Scientist: Which surface of the target, a DUF402 domain-containing protein from Paenibacillus, does this nanobody cover?

Colleague: It spans the N-terminal segment, a largely hydrophobic patch of strands and an acidic helix. Everything said here about binding comes from computed structures and outcomes, with nothing measured.

Scientist: Here are the sequences, each numbered sequentially rather than by an antibody scheme.

Target: MKQKIANRPHWSRIVQKRYYQRNVNDDVFEGYVSFLCLDKVREPLFVQYAEERICIAADGYTWLMLFPANRHHSITVMLDTQDQVLQWYFDIIKHMELNDEGVPVIHDLYLDLVLLPGGSYHILDEEELQEALDNGTIGTEDYEMAVQELESVRQSIENGNNPYVLHVQKYVELLRECRSI

Starting nanobody: QVQLVESGGGLVQAGDSLRLACAASGITSSLPAMGWFRQAPGKEREYIARIYTSDGSTYYADSVKGRYTISRDNAKNTAYLQMNSLKPEDTANYYCAAIEDYLFKKQESFYDYWGQGTQVTVSS

Predicted complex (target, then binder):
């Protein structure tokens, strides 16, 4: 099972970091909010989406992560040095759990969607899910759940109803409070 | 420091097979994924294949499906690329690459480490 750990303990691109985590239960979701402050990176990370090139990791950037409990998605919001949203990265997941240190760990189901502030979105690595089904790494139930969850996320974005997009500033303010303590 | 060293390149005839190896050293933790890319003269670098450490799952570019096989020896931190039925258009410099944090690496641009490359030349 592919895993992503919220504080990125093995990613040496991050030379210096701070990590904050809060349990939340509000009108948007119940679960965890994590903030990974990228104080110093070895080199900036650029990504290309069609005609757009975006820097998603650089000195002073923050990765704001939302881990809704009992859902099949998680969200990483990349913030620049002025806490402006660079992108929303939606992971489709089997589940989220806490490791022995209490840090969220997601179990990935291959599908991802990236939303850019201008409103365009991109679905990533769709063929990986099919190959995982074909080679027996996942079963039909996991495959169908992943496809259905991605479609639900996509429709919420197209309809303007995605709660993590609509309410992102609530969690940016929480980040500022965490940094003040 | 993680270092990737490719080996096994060379000059072969069309229809031949060749096996590339990529040895990873300086690892402080496991590498979640390793992959192969190639760059023909005057062209952009092209994704070939990827293998995940956790479940051994493999993914291939359409241009090489059915002819190339990626495998990995986790104990040696070495990835292999078996290339069969080689064609002159497979002529390229072949690069090994590795991902340190694998959920984000679903975009191939996120490979954290790269080898120096090994040349494969396929004559007609």
């Amino acid at each position: 099972m592919k895993q992503k750990i919220a504080n990125r303990p093995h990613w040496s691109r991050i030379v210096q970091k701070r990590y904050y985590q809060r349990n939340v239960n509000d009108d948007v979701f119940e679960g965890y909010v994590s903030f990974l402050c990228l104080d110093k990176v070895r080199e900036p990370l650029f990504v290309q989406y069609a005609e757009e090139r975006i820097c998603i990791a650089a000195d002073g950037y923050t990765w704001l992560m939302l881990f809704p409990a009992n859902r099949h998605h998680s969200i990483t919001v990349m913030l620049d040095t002025q806490d402006q949203v660079l992108q929303w990265y939606f992971d489709i997941i089997k589940h989220m759990e806490l490791n022995d240190e209490g840090v969220p760990v997601i179990h990935d189901l291959y599908l991802d969607l990236v939303l850019l502030p201008g409103g365009s979105y991109h679905i990533l690595d769709e063929e990986e899910l099919q190959e995982a089904l074909d080679n027996g790494t996942i079963g039909t139930e996991d495959y169908e759940m992943a496809v259905q969850e991605l479609e639900s996320v996509r429709q919420s974005i197209e309809n303007g109803n995605n709660p993590y997009v609509l309410h992102v500033q609530k969690y940016v303010e929480l980040l500022r409070e965490c940094r003040s303590i | 420091q993680v270092q990737l060293v490719e080996s096994g390149g060379g000059l072969v005839q069309a229809g031949d097979s060749l096996r590339l190896a990529c040895a990873a050293s300086g690892i402080t933790s496991s590498l979640p994924a390793m992959g192969w890319f190639r760059q023909a003269p005057g062209k952009e670098r092209e994704y070939i294949a990827r293998i995940y450490t956790s479940d051994g799952s493999t993914y291939y570019a359409d241009s090489v499906k059915g002819r190339y096989t990626i495998s990995r020896d986790n104990a040696k931190n070495t990835a292999y690329l078996q290339m069969n039925s080689l064609k002159p258009e497979d002529t390229a410099n072949y690069y090994c690459a590795a991902i340190e944090d694998y959920l984000f690496k679903k975009q191939e641009s996120f490979y954290d480490y790269w080898g120096q490359g090994t040349q494969v030349t396929v004559s007609s």

How do they meet?

Colleague: The binder's CDR3 reaches the target's Arg8, Trp11 and Ser12, and rests Phe110 against the target's Leu45, Val47 and Ile56. The binder's Arg50, Tyr52 and Tyr59 in CDR2 face the target's helix around Glu128.

Scientist: What does D101E do in CDR3?

Colleague: The ranking is about the same, so the starting design stays the running best. The binder's Asp101 forms a salt bridge with the target's Arg8 and lies against Trp11. The longer glutamate touches both but loses the bridge, at no apparent net cost.

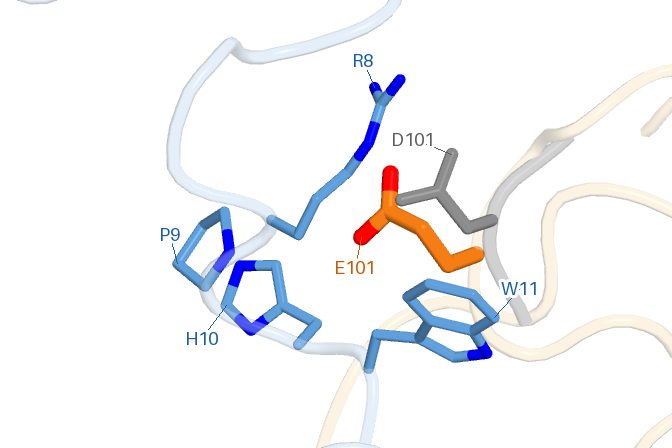
D101E beside the target's Arg8 and Trp11, with the old side chain gray, the new one orange and target residues blue. Here and below, any dashes link polar atoms that lie close in one sampled model; some don't hold up in repeat predictions, and the text doesn't count them.

Scientist: And D101S?

Colleague: It ranks far worse. The complex cannot be modelled reliably, so there are no new contacts to read. Serine is short and uncharged, and may offer too little to the target's Arg8 and Trp11.

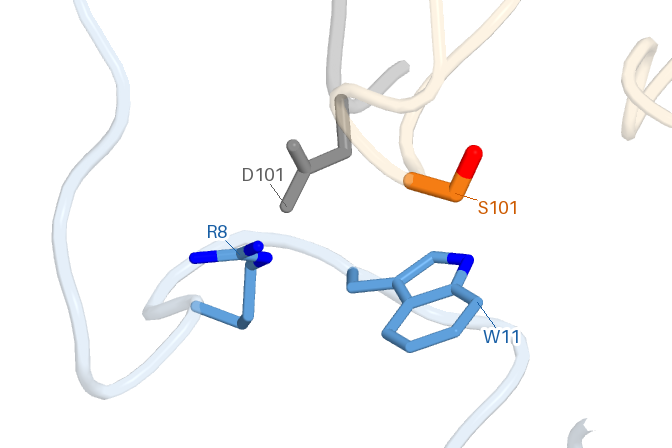
D101S with the target's Arg8 and Trp11.

Scientist: What about D101E+F104Y, both in CDR3?

Colleague: The modelled interface holds level. The binder's Glu101 does bridge to the target's Arg8 here, while the ring at binder position 104 trades the target's Tyr89 for Leu124. The added hydroxyl finds no hydrogen-bond partner on the target.

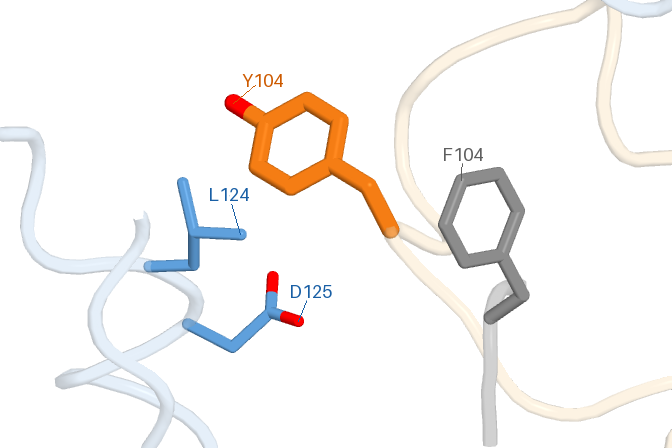
F104Y near the target's Leu124 and Asp125, with the old binder laid onto the new pose.

Scientist: How does Y59S fare in CDR2?

Colleague: It ranks much as before. The binder's Tyr59 lies across the target's Glu128 and Glu131, whereas serine only grazes Glu131. The binder's Asp55 gains a hydrogen bond to the backbone of the target's Met1. The ring seems dispensable here.

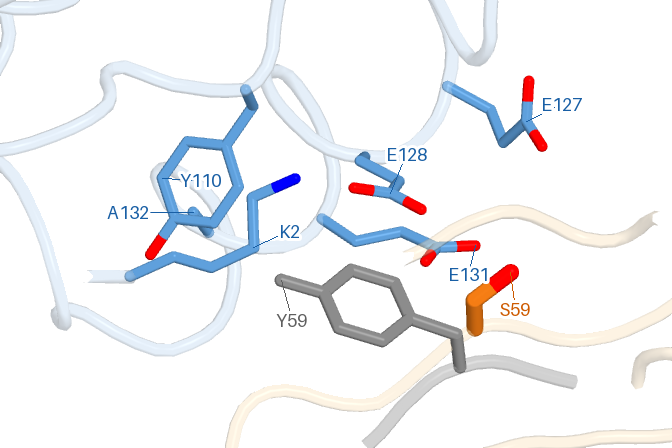
Y59S facing the target's Glu127, Glu128 and Glu131.

Scientist: And L103G in CDR3?

Colleague: The ranking is essentially unchanged. The binder's Leu103 only brushes the target's Tyr89, and glycine makes no lasting contact, so there is probably little to lose in this pose.

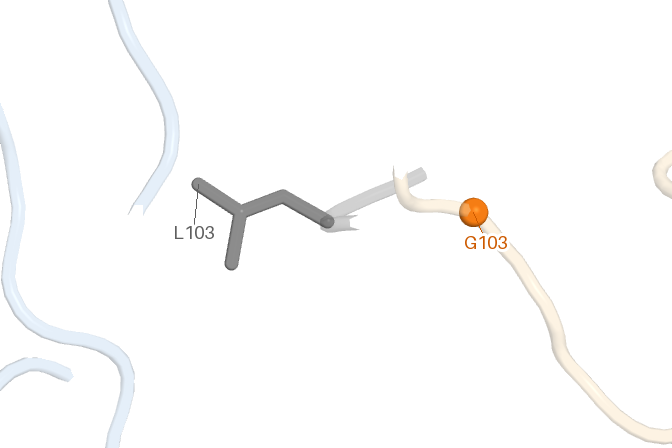
L103G with the old binder laid onto the new pose and no target residue close enough to draw.

Scientist: What comes of S54D+D101E?

Colleague: The modelled interface improves, making this the running best. Binder position 54 in CDR2 skims the target's Met1 and Lys2 before and after, and Glu101 touches the target's Arg8 and Trp11 without a salt bridge. D101E alone is neutral, which points to Asp54 or the pairing. An acid near Lys2 may be electrostatically helpful, though no new bond shows it.

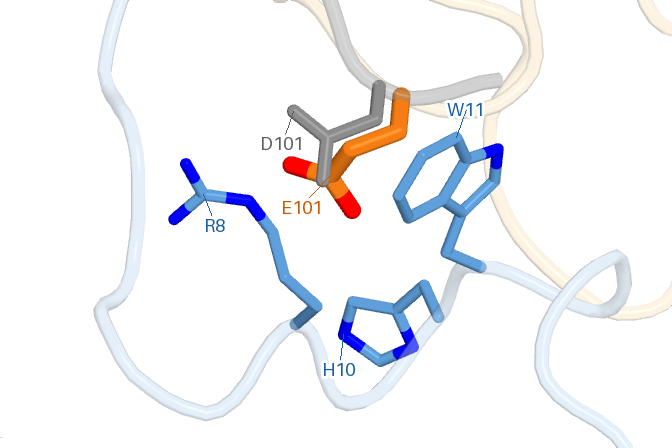
D101E next to the target's Arg8, His10 and Trp11.

Scientist: Now S109P, in CDR3?

Colleague: That ranks far lower. The binder's Ser109 hydrogen-bonds through its backbone to the target's Arg13 and also bonds to the backbone of the target's Phe46. With proline, no dependable arrangement emerges. Proline lacks both a hydroxyl and an amide hydrogen and restricts the backbone, which this version of the loop may not accommodate.

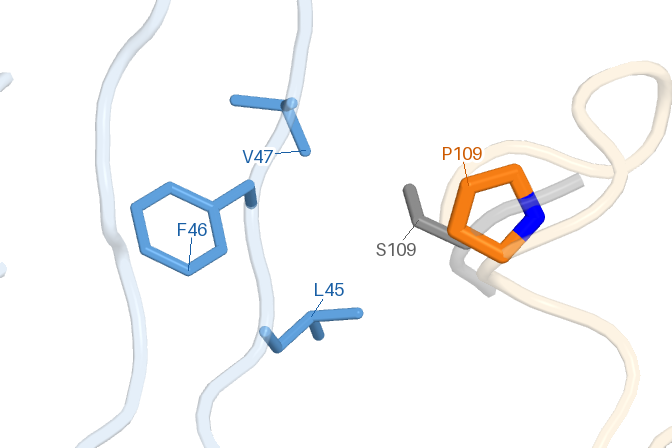
S109P by the target's Leu45, Phe46 and Val47.

Scientist: What about P32V+K105L, in CDR1 and CDR3?

Colleague: The pair is computed to be favorable and is carried forward. Binder position 32 makes no stable target contact either way. Leu105 gives up the lysine's salt bridges to the target's Asp125 and Glu128, while the binder's Tyr59 gains a hydrogen bond to the target's Tyr110. These contacts hardly explain the gain, and neither edit can be credited separately.

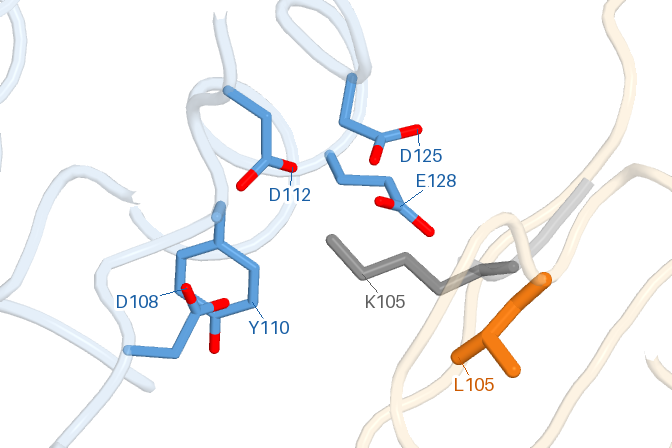
K105L near the target's Asp125 and Glu128.

Scientist: And F104Y on this background?

Colleague: It ranks higher and becomes the running best. By now the binder's Phe104 sits among the target's Val47, Tyr49, Tyr89, Val114 and Leu124. Tyrosine keeps all but Val114 and adds hydrogen bonds to the target's Tyr49 and Gln87. A hydrophobic pocket with polar partners plausibly suits a ring with a hydroxyl. The earlier Tyr104 variant lacks those bonds, so the ring's placement seems to matter.

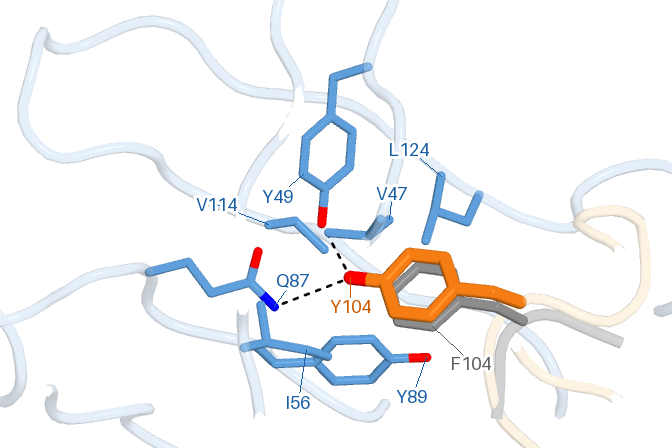
F104Y among the target's Val47, Tyr49, Gln87, Tyr89 and Leu124.

Scientist: How about S30N+Y113F, in CDR1 and CDR3?

Colleague: There is no real change in rank. The binder's Asn30 contacts the target's His10 more fully than serine does, but Phe113 lacks the hydroxyl for a hydrogen bond to the target's Ser12. The binder's Asp112 also gains a salt bridge to the target's Arg42. Gains and losses may cancel, or all be minor.

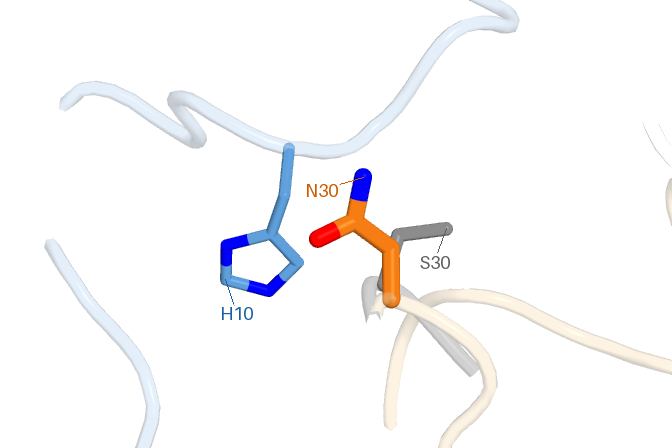
S30N beside the target's His10.

Scientist: What does G56N do in CDR2?

Colleague: The variant ranks better and takes over as the running best. Neither glycine nor asparagine holds a contact with the target. The binder's distant Asp112 gains a salt bridge to the target's Arg42, but that also appears in the previous, neutral variant. An effect on loop shape is possible, though the contacts leave the cause open.

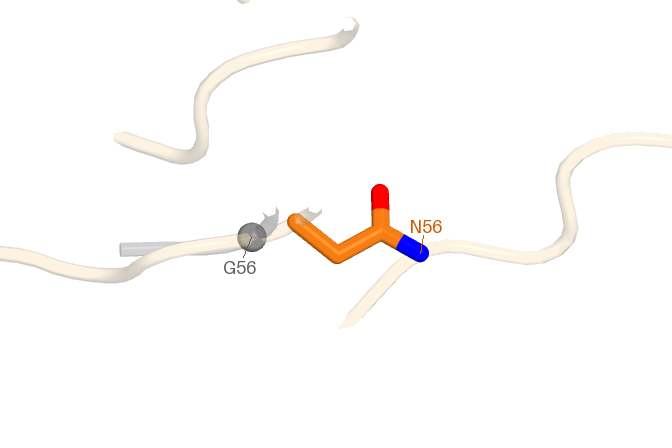
G56N, with no target residue near enough to draw.

Scientist: And S109P on the current running best?

Colleague: The modelled interface deteriorates sharply. The binder's Pro109 keeps the backbone hydrogen bond to the target's Arg13 but loses the bond to Phe46, and the binder's neighboring Phe110 loses touch with that residue too. The loop may sit less well against this strand.

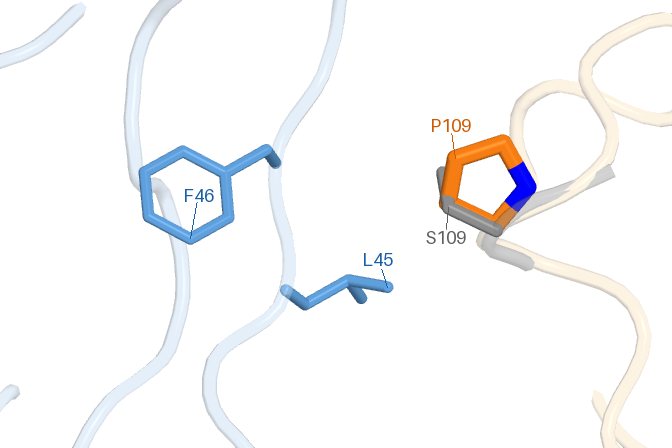
S109P alongside the target's Leu45 and Phe46.

Scientist: What happens with Y59E+Y102V, in CDR2 and CDR3?

Colleague: They are computed to be strongly unfavorable. The binder's Glu59 replaces a ring on the acidic helix with a negative charge near the target's Glu127, and the binder's Lys65 loses its salt bridge to the target's Glu131. The binder's Tyr102 lies along the target's Lys2, Gln3 and Lys4, with a backbone hydrogen bond to Lys4, whereas valine scarcely reaches the lysines. Repulsion and lost packing are both plausible causes, and this variant cannot separate them.

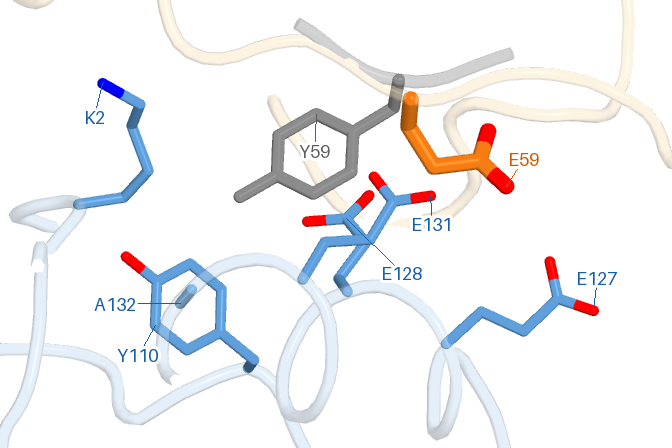
Y59E facing the target's Glu127, Glu128 and Glu131.

Scientist: And S57D+E101Y, in the same loops?

Colleague: This variant ranks lower. The binder's Asp57 hydrogen-bonds to the target's Tyr110, where serine only skims Lys2 and Thr137. The binder's Tyr101 contacts the target's Lys4, Arg8 and Trp11, but a hydrogen bond replaces the salt bridge to Arg8. The binder's Tyr52 also loses its hydrogen bond to the target's Glu128. Losing the acid at 101 may matter, though either edit could be responsible.

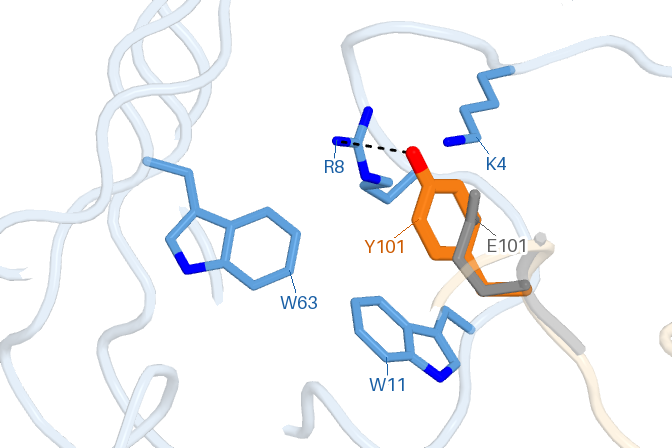
E101Y with the target's Lys4, Arg8 and Trp11.

Scientist: What about T58A in CDR2?

Colleague: The ranking hardly moves. The binder's Thr58 only brushes the target's Glu131, and alanine drops that contact, suggesting a peripheral position. New bonds elsewhere, including a salt bridge from the binder's Lys106 to the target's Asp125, bring no net benefit.

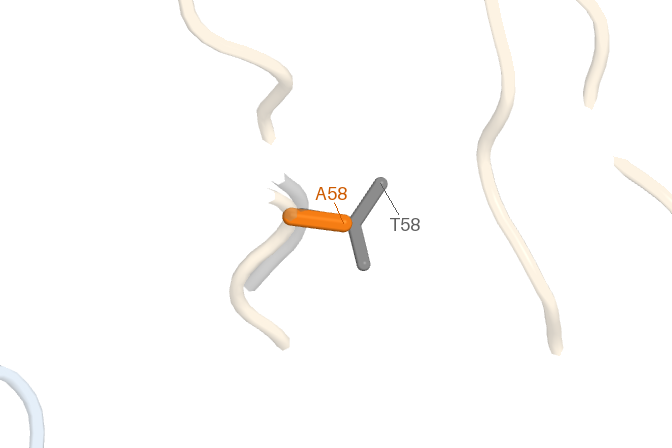
T58A, with no target residue within drawing range.

Scientist: And E101D, restoring the original residue?

Colleague: It ranks worse. Both acids bridge to the target's Arg8 and touch Trp11, but the rest of CDR3 shifts. Despite some new packing, the binder's Tyr102, Gln107 and Phe110 lose their respective links to the target's Lys4, Gln48 and Phe46. Glutamate's extra reach may let this loop settle better, although the two acids rank alike in the starting design.

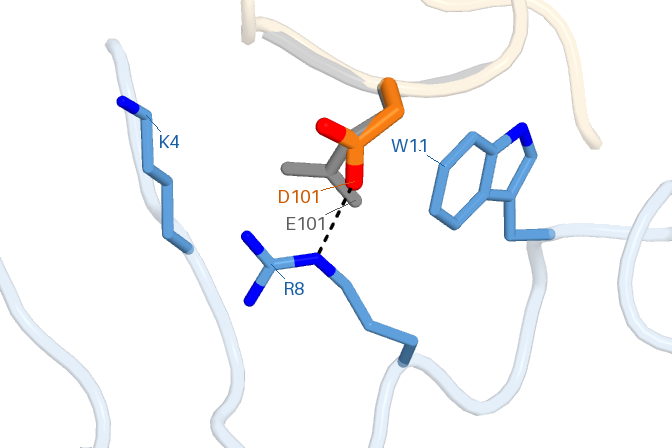
E101D near the target's Lys4, Arg8 and Trp11.

Scientist: What does I99A+S109P do in CDR3?

Colleague: The modelled interface improves, and both edits are kept. Binder position 99 has no persistent target contact before or after. Pro109 again retains the bond to the target's Arg13 and loses the one to Phe46, but the binder's Phe110 now stays against Phe46. The binder's Lys65 loses its bridge to the target's Glu131. S109P alone ranks far worse on this same background, so I99A makes the difference, perhaps by giving the loop room to accommodate proline. How I99A would fare alone is unknown.

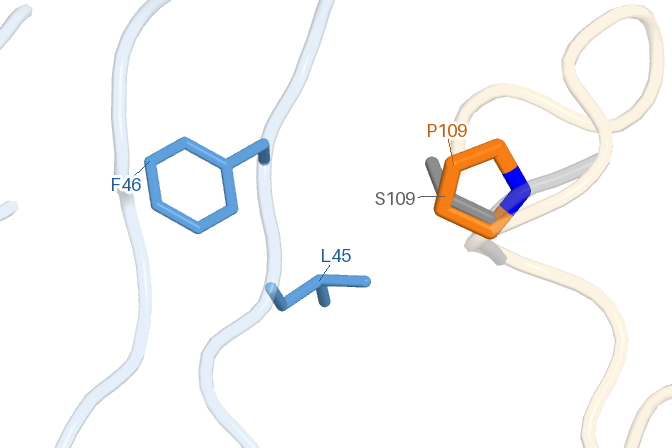
S109P next to the target's Leu45 and Phe46.

Scientist: Which design is best overall?

Colleague: That last variant, carrying P32V+S54D+G56N+I99A+D101E+F104Y+K105L+S109P. It ranks far above the start, and its interface is predicted with confidence.

Final nanobody: QVQLVESGGGLVQAGDSLRLACAASGITSSLVAMGWFRQAPGKEREYIARIYTDDNSTYYADSVKGRYTISRDNAKNTAYLQMNSLKPEDTANYYCAAAEEYLYLKQEPFYDYWGQGTQVTVSS

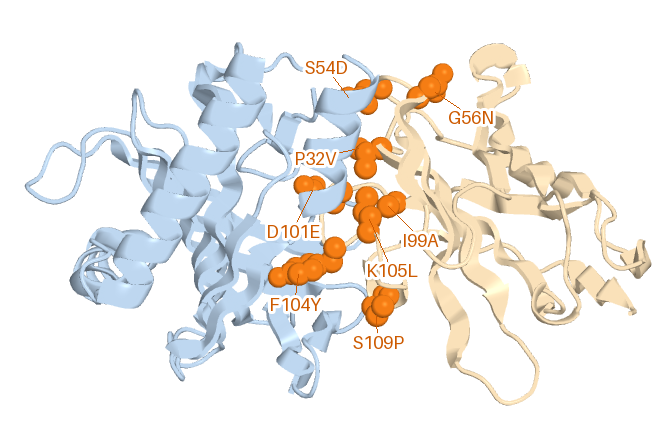
The final complex, with the target pale blue, the binder pale orange and side chains that differ from the start as orange spheres.

Scientist: So what does this target want from a binder?

Colleague: The predictions favor an interface carried mainly by CDR3. They favor an acid at binder position 101, glutamate in the later designs, facing the target's Arg8 and Trp11, and a tyrosine at 104 that fills the hydrophobic pocket while bonding to the target's Tyr49 and Gln87. The best model also keeps the binder's Phe110 on the target's hydrophobic strands, Glu100 bonded to the target's Ser12, and Arg50 and Tyr52 engaging the target's Glu128, though no variant alters those binder residues.

The predictions disfavor serine at binder position 101, and proline at 109 without alanine at 99. Less certainly, since these edits come paired, they argue against an acid at 59 facing the acidic helix or a smaller side chain replacing the binder's Tyr102. Positions that make no direct contact with the target can still change the predicted fit, so each edit needs judging in the context of its loop.